# Designing a nanobody against a barrier-to-autointegration factor-like protein

The target is a barrier-to-autointegration factor-like protein from a bilaterian animal. Its site combines a largely hydrophobic helical surface with neighboring loops and the end of the chain.

Target sequence: MSSTSQKHRNFVSEPMGDKPVTALSGIGEVLGERLERQGFDKAYVVLGQFLLLRKDEELFTEWLKDTTHANVHQADSCTQCLRDWCNAFL

Starting nanobody: EVQLVESGGGLVQPGRSLTLSCAASGFLSDTDFLGWYRQAPGKQRELVAAIVRDSTLYADSVKGRFTISRDNAKNSIYLQMNSLRPEDTALYYCARINIHSSDGRAVWGQGTQVTVSS

The predicted pose of the binder on its target:
């Protein structure tokens, strides 16, 4: 069972709008910069990738680890954040 | 009340091209997350292309073959489908997700059938 951070709760409590990728739980400045270099500068672009992977959490987690060199905790946090946002708003 | 209506589907031979259109009856913000989904028989609905502002995204299975575009003057989005394959056979839907409000539920069209077969 994973715990939720304040960052997670803040993100999933409202529409994501134009929030930067660093608003996602698990994504700090270093991982955010790596995502930006790949063209993912806004949370909504990362949402698009999650949806392209058909909300498959295992596939998305692996993609994020491969793309950013995130550790398992960072990648799981981001995946859960997007899953919960989608459950609340989609 | 936003409504989306897809058109342009049909029966085509492999290797041919087809353009899908999605017309909206209500306001589409330039910040709406707009996408084309498809659902093949017995499969889950999958996103194939999305556009929001200047960002476009494509499923790996359609990269280089499909292009999503937006025409604000016509309040429409399009999917240009080139080099069609039998695997592209599906009911195609356009969708809008409002990512800026608490009422961000997706709006879906009724779908347009694309069949790629000899």
């Amino acid at each position: 069972m994973s715990s939720t951070s304040q960052k997670h709760r803040n993100f999933v409590s409202e529409p994501m709008g134009d929030k930067p990728v660093t608003a996602l739980s698990g994504i700090g400045e270093v991982l955010g910069e790596r995502l930006e270099r790949q063209g993912f500068d806004k949370a909504y672009v990362v949402l698009g990738q999650f949806l392209l992977l058909r909300k498959d959490e295992e596939l998305f987690t692996e993609w994020l680890k491969d793309t950013t060199h995130a550790n398992v905790h960072q990648a799981d946090s981001c995946t859960q954040c997007l899953r919960d946002w989608c459950n609340a708003f989609l | 009340e936003v409504q989306l209506v897809e058109s342009g589907g049909g029966l085509v031979q492999p290797g041919r091209s087809l353009t899908l259109s999605c017309a909206a009856s209500g306001f589409l913000s330039d910040t709406d997350f707009l996408g084309w989904y498809r659902q093949a028989p017995g499969k889950q609905r999958e996103l194939v292309a999305a556009i929001v502002r200047d960002s476009t995204l494509y499923a790996d299975s359609v990269k280089g073959r499909f292009t999503i575009s937006r025409d604000n003057a016509k309040n429409s989005i399009y999917l240009q489908m080139n080099s069609l394959r039998p695997e592209d056979t599906a009911l195609y839907y356009c969708a809008r997700i409002n990512i800026h409000s608490s009422d961000g539920r997706a709006v879906w069209g009724q779908g347009t059938q694309v069949t790629v077969s000899s």

All structures and binding outcomes here are computer predictions, not measurements. Residues are numbered sequentially along each chain, and CDR1, CDR2 and CDR3 are the nanobody's binding loops. Each design makes one substitution in the parent, the best binder so far, and is compared with it.

## CDR3 at the target's C-terminus

What does I97→L do in CDR3?

Result: Predicted binding is essentially unchanged, and the parent stays. Both side chains pack against target L90, while binder S102 gains a contact with target P15. This hydrophobic contact appears to accept either isomer.

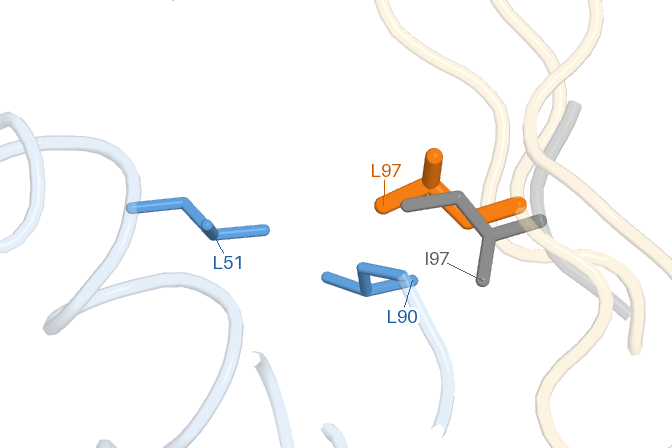
I97→L near target L51 and L90, with the old side chain gray, the new one orange and target residues blue. The close-ups each come from a single predicted structure, whose polar contacts are dashed; some don't hold up in repeat predictions, and the text doesn't count them.

## CDR1 on the helical surface

What happens when F33→G removes a ring from CDR1?

Result: The substitution is predicted to diminish binding sharply. The parent's F33 rests on target G48 and L51, whereas the variant cannot be placed reliably. Because G48 has no side chain, it probably leaves a shallow hollow that a ring can cover and glycine cannot.

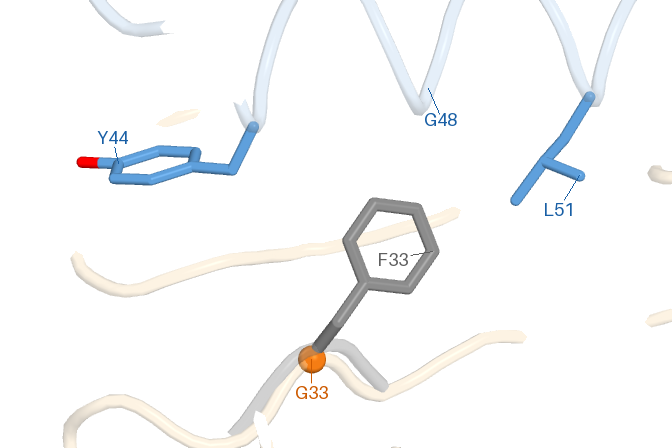
F33→G laid onto the parent's pose, with target Y44, G48 and L51.

How does F33→R fare at the same spot?

Result: It is also predicted to diminish binding greatly, so F33 stays. No dependable pose emerges to compare with the ring's packing on target G48 and L51. Bulk alone seems insufficient, as arginine brings flexibility and charge to a nonpolar patch.

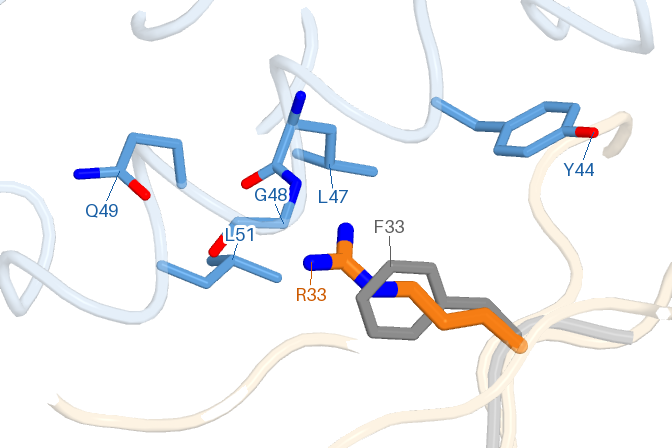
F33→R superimposed on the parent's pose, near target Y44, G48, Q49 and L51.

## Along CDR3 and CDR2

What follows from S101→W in CDR3?

Result: Tryptophan is predicted to diminish binding. Binder S101 only grazes target P15 and F89, and the variant's placement is uncertain. A large ring may be hard to accommodate here, though the contacts do not establish why.

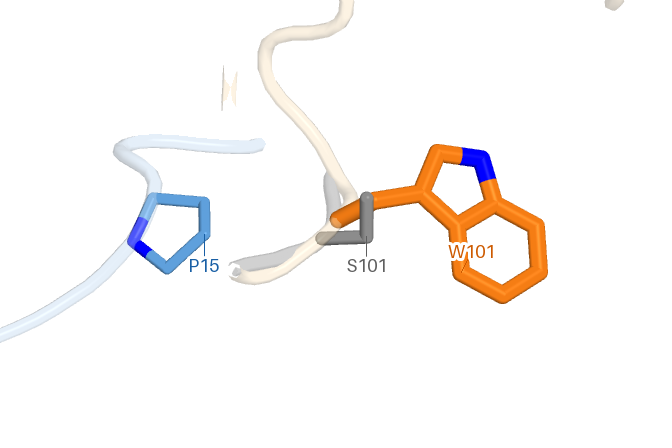
S101→W beside target P15.

How does L57→Y in CDR2 affect binding?

Result: It is predicted to diminish binding severely. The parent's L57 lies against target F40, V45 and G48, but the tyrosine design has no trustworthy pose. A longer, rigid side chain with a polar tip may fit this hydrophobic surface poorly.

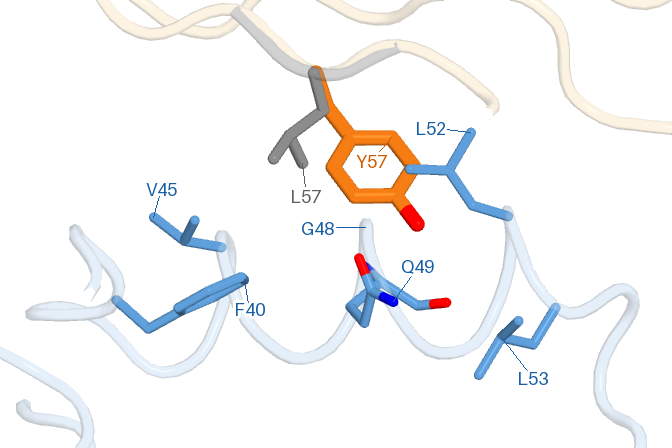
L57→Y laid onto the parent's pose, with target F40, V45, G48 and L52.

What is the effect of S101→P in CDR3?

Result: Proline is predicted to diminish binding greatly, and the starting design remains the parent. Serine's light contact with target P15 and F89 gives way to an unresolved binding mode. Proline restricts the backbone and removes its amide hydrogen, so it may, like bulky tryptophan, disturb the loop's shape.

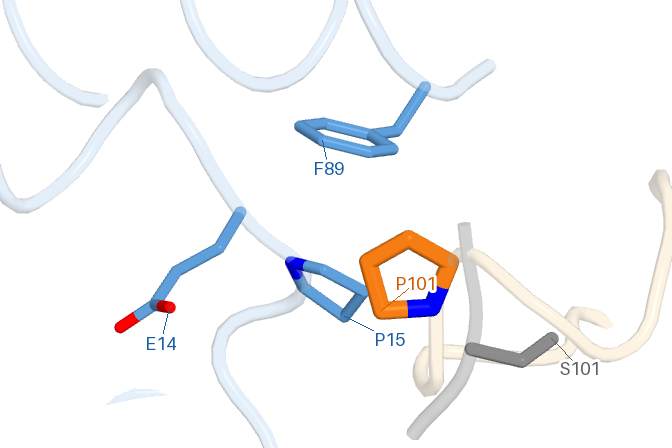
S101→P superimposed on the parent's pose, near target E14, P15 and F89.

What does adding a methyl group through G104→A do in CDR3?

Result: It is predicted to boost binding, and this design becomes the parent. G104 only brushes target F89 and L90, whereas A104 packs against F89 and forms a backbone-to-backbone hydrogen bond with it. The methyl adds nonpolar surface and may steady the loop in a shape suited to that contact.

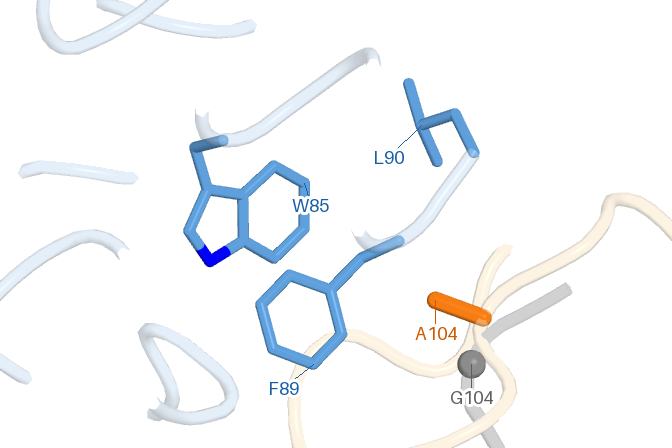
G104→A with target W85, F89 and L90.

How does H100→F in CDR3 compare with this parent?

Result: Phenylalanine is predicted to boost binding and is carried forward with A104. Histidine packs against target G17 alone, while the new ring also reaches D18. Its slightly larger, less polar face may lie more comfortably along this target loop.

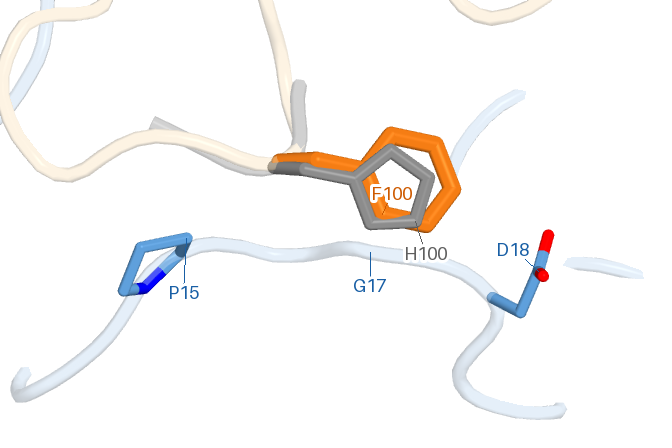
H100→F beside target P15, G17 and D18.

## CDR2 on the helical surface

What happens when L57→G removes the side chain?

Result: The substitution is predicted to diminish binding steeply. Glycine has nothing to replace leucine's packing against target F40, V45 and G48, and the model finds no convincing pose. Leaving that surface uncovered is a likely cost.

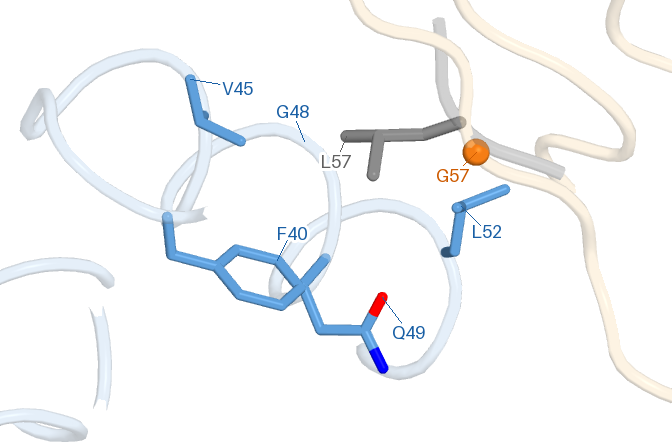
L57→G near target F40, V45 and G48.

What about L57→V, which shortens it?

Result: Valine is predicted to diminish binding, so L57 stays. It keeps the contact with target G48 and picks up L52, but loses F40 and V45. Together with tyrosine and glycine, this suggests that leucine's reach and shape matter as well as its hydrophobicity.

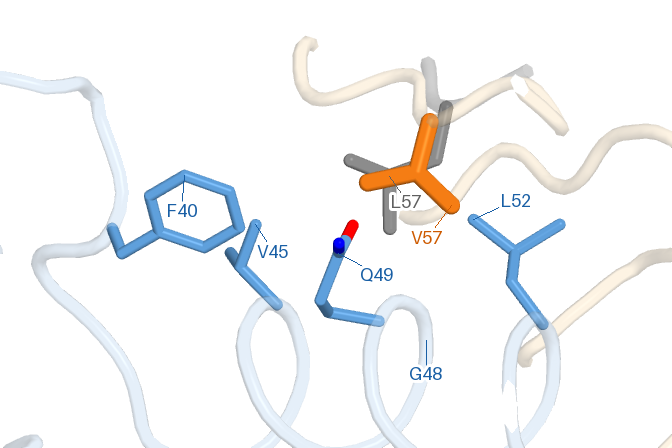
L57→V with target F40, V45, G48 and L52.

## CDR3 beside target G17 and D18

What does the hydroxyl introduced by F100→Y change?

Result: Predicted binding holds about level, and the parent is retained. Tyrosine keeps the packing against target G17 and D18 and adds a hydrogen bond to D18, but binder A104 loses its packing against target F89. These changes may offset each other, and an exposed hydrogen bond often adds little because water competes for both partners.

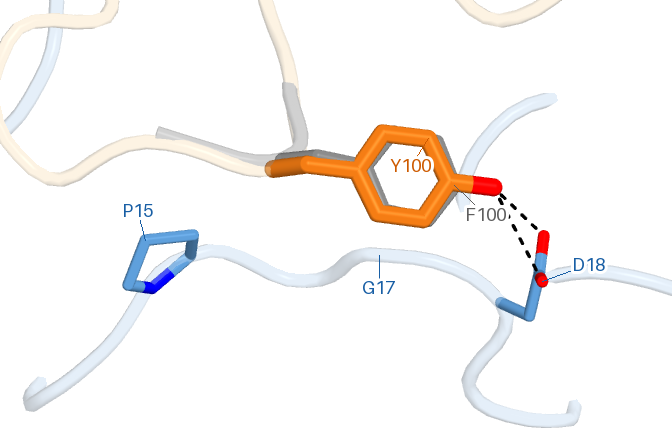
F100→Y near target P15, G17 and D18.

How does exchanging the ring for a branched chain, F100→I, turn out?

Result: Isoleucine is predicted to diminish binding sharply and is not kept. It still meets target G17 but loses D18, and binder L57 loses contact with target V45. Branching right beside the backbone may distort CDR3 and shift the binder's seating.

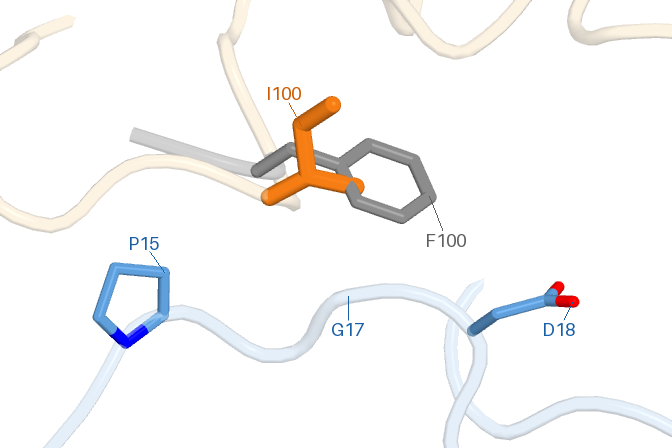
F100→I with target P15, G17 and D18.

## Around target Y44 and the neighboring loops

What comes of S55→H in CDR2?

Result: Histidine is predicted to boost binding and joins F100 and A104 in the parent. Serine scarcely reaches target Y44 and V45, whereas histidine packs against both and hydrogen-bonds to target D41. Its polar ring seems well suited to a border where hydrophobic side chains meet an acidic one.

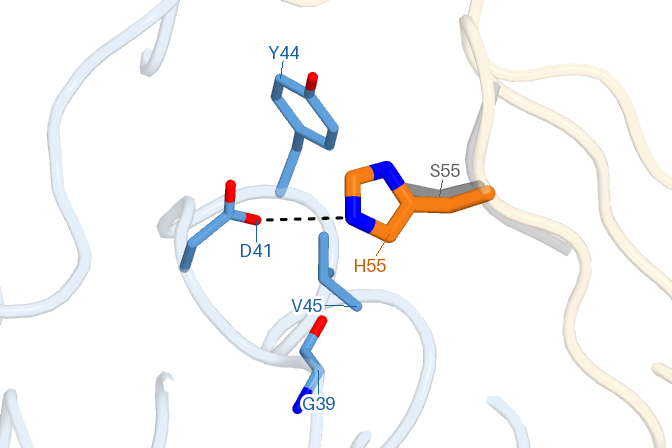
S55→H among target G39, D41, Y44 and V45.

What does I99→L do in CDR3?

Result: It is predicted to boost binding, giving a new parent. Both residues pack against target Y44 and make backbone-to-backbone hydrogen bonds with M16 and G17. Elsewhere, binder R53 loses its salt bridge to target D18. These contacts do not explain the gain, although moving the branch away from the backbone might ease the fit.

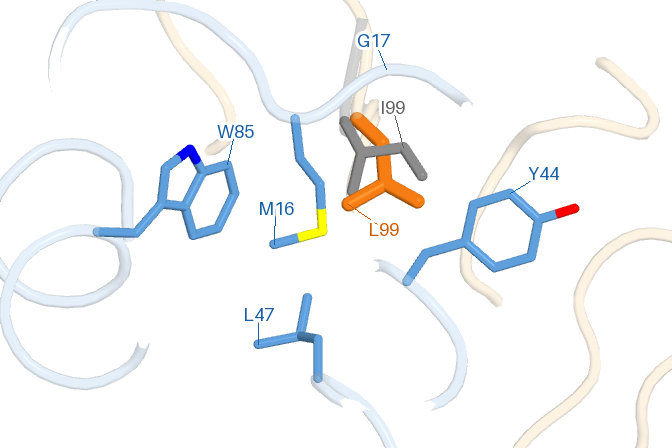
I99→L with target M16, G17, Y44, L47 and W85.

How does the smaller, polar side chain of F100→N fare?

Result: Binding is predicted to stay about the same, and F100 remains. The ring's packing against target G17 and D18 gives way to glancing contact with P15 and G17. However, binder L99 now packs against target M16, and binder R105 gains a backbone-to-backbone hydrogen bond with target F89 and packing against L90. These gains may compensate, so a ring at position 100 does not appear essential.

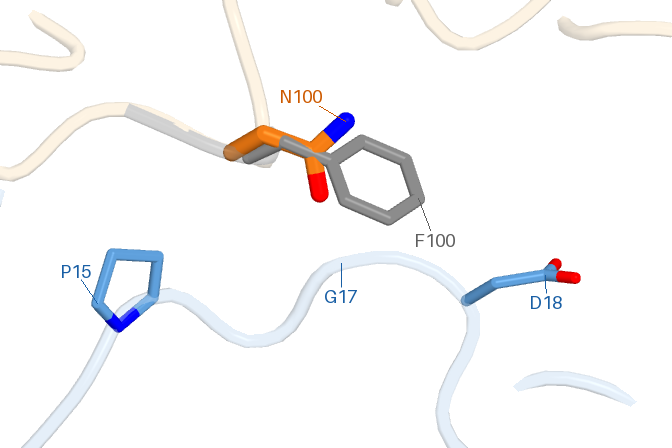
F100→N beside target P15, G17 and D18.

## Across CDR2

What happens when R53→E reverses a charge?

Result: Predicted binding shows little change, and the parent stays. In this parent, R53 only skims target Y44. Glutamate packs against Y44 and hydrogen-bonds to it, but also sits near the negatively charged target D18. Repulsion may cancel the benefit of the new contacts.

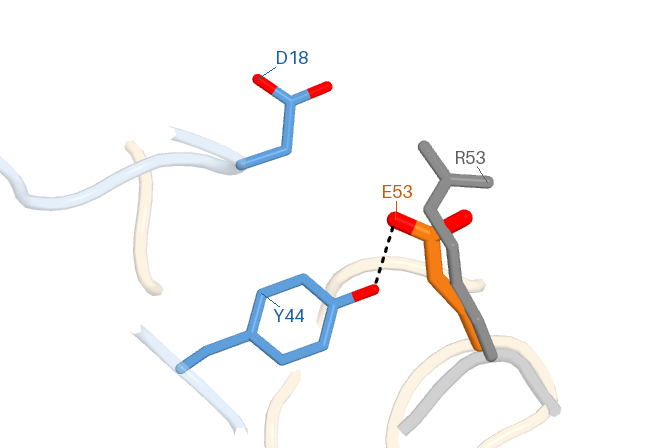
R53→E with target D18 and Y44.

What is the effect of L57→T?

Result: Threonine is predicted to diminish binding greatly and is not adopted. Leucine's packing against target V45 and G48 is replaced by hydrogen bonds to D41 and the backbone of G39. Binder H55 loses the bond it makes to that same backbone in the parent. Threonine appears to abandon the hydrophobic surface while competing for its neighbor's partner.

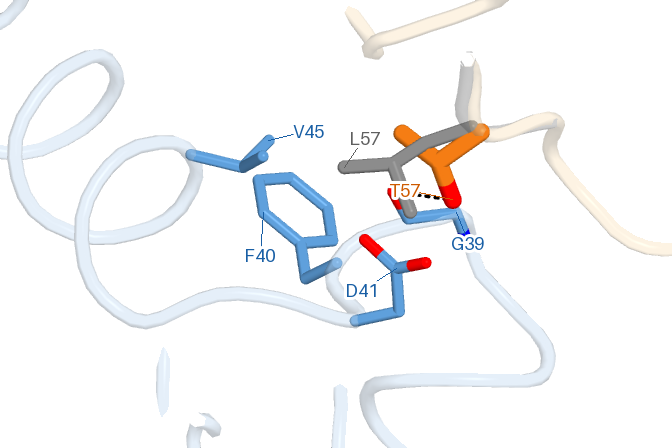
L57→T, with the parent laid onto the new pose, near target G39, F40, D41 and V45.

How does Y58→S compare with the parent?

Result: It is predicted to leave binding much as it is, and Y58 is retained. Either residue makes only marginal contact with target L52. Binder L57 gains packing against L52, while binder H55 loses its hydrogen bond to the target's G39 backbone. The tyrosine ring seems to contribute little directly.

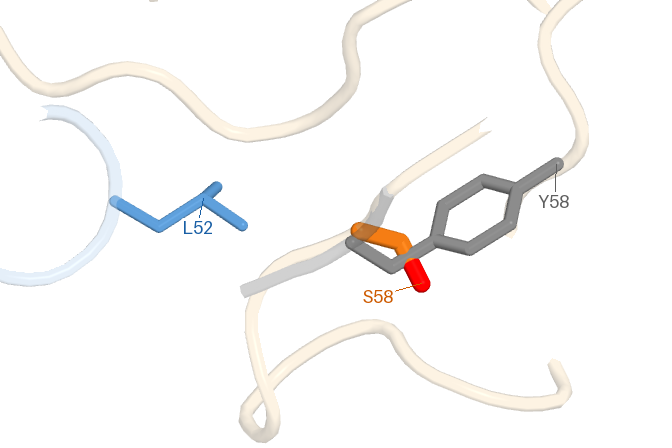
Y58→S beside target L52.

## The whole interface

The best design carries S55→H, I99→L, H100→F and G104→A. Together they are predicted to boost binding greatly over the starting nanobody, and the interface is modelled with confidence.

Final nanobody: EVQLVESGGGLVQPGRSLTLSCAASGFLSDTDFLGWYRQAPGKQRELVAAIVRDHTLYADSVKGRFTISRDNAKNSIYLQMNSLRPEDTALYYCARINLFSSDARAVWGQGTQVTVSS

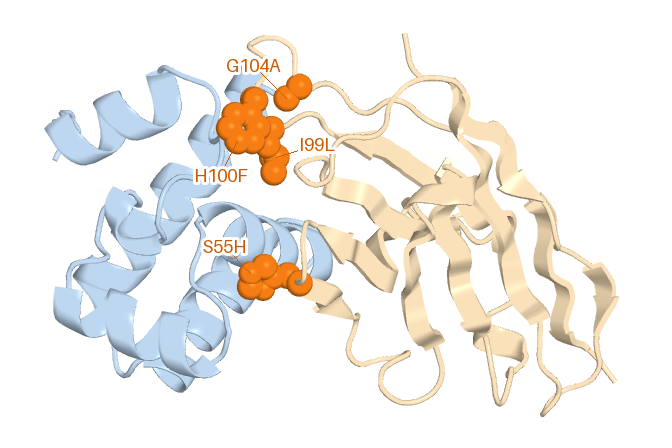
The final complex, with the target pale blue, the binder pale orange and side chains that differ from the start as orange spheres.

On the target's helical surface, the predictions favor closely fitted hydrophobic side chains: phenylalanine at binder position 33 over target G48 and L51, and leucine at 57 against target V45 and G48. Binder L47 covers target L51 and L52, and binder V52 meets target Y44, though neither position is varied. At the polar border, histidine at 55 combines packing with hydrogen bonds to target G39 and D41.

In CDR3, they favor leucine at 99, whose backbone pairs with target M16 and G17, and alanine at 104 against target F89. Position 97 accepts isoleucine or leucine against target L90. Position 100 suits phenylalanine beside target G17 and D18, with tyrosine and asparagine doing about as well.

The predictions argue against glycine or arginine at 33, shorter, bulkier or polar replacements at 57, isoleucine at 100, and tryptophan or proline in place of serine at 101. Above all, they favor preserving the hydrophobic packing at 33 and 57 and adding polar contacts around its edge.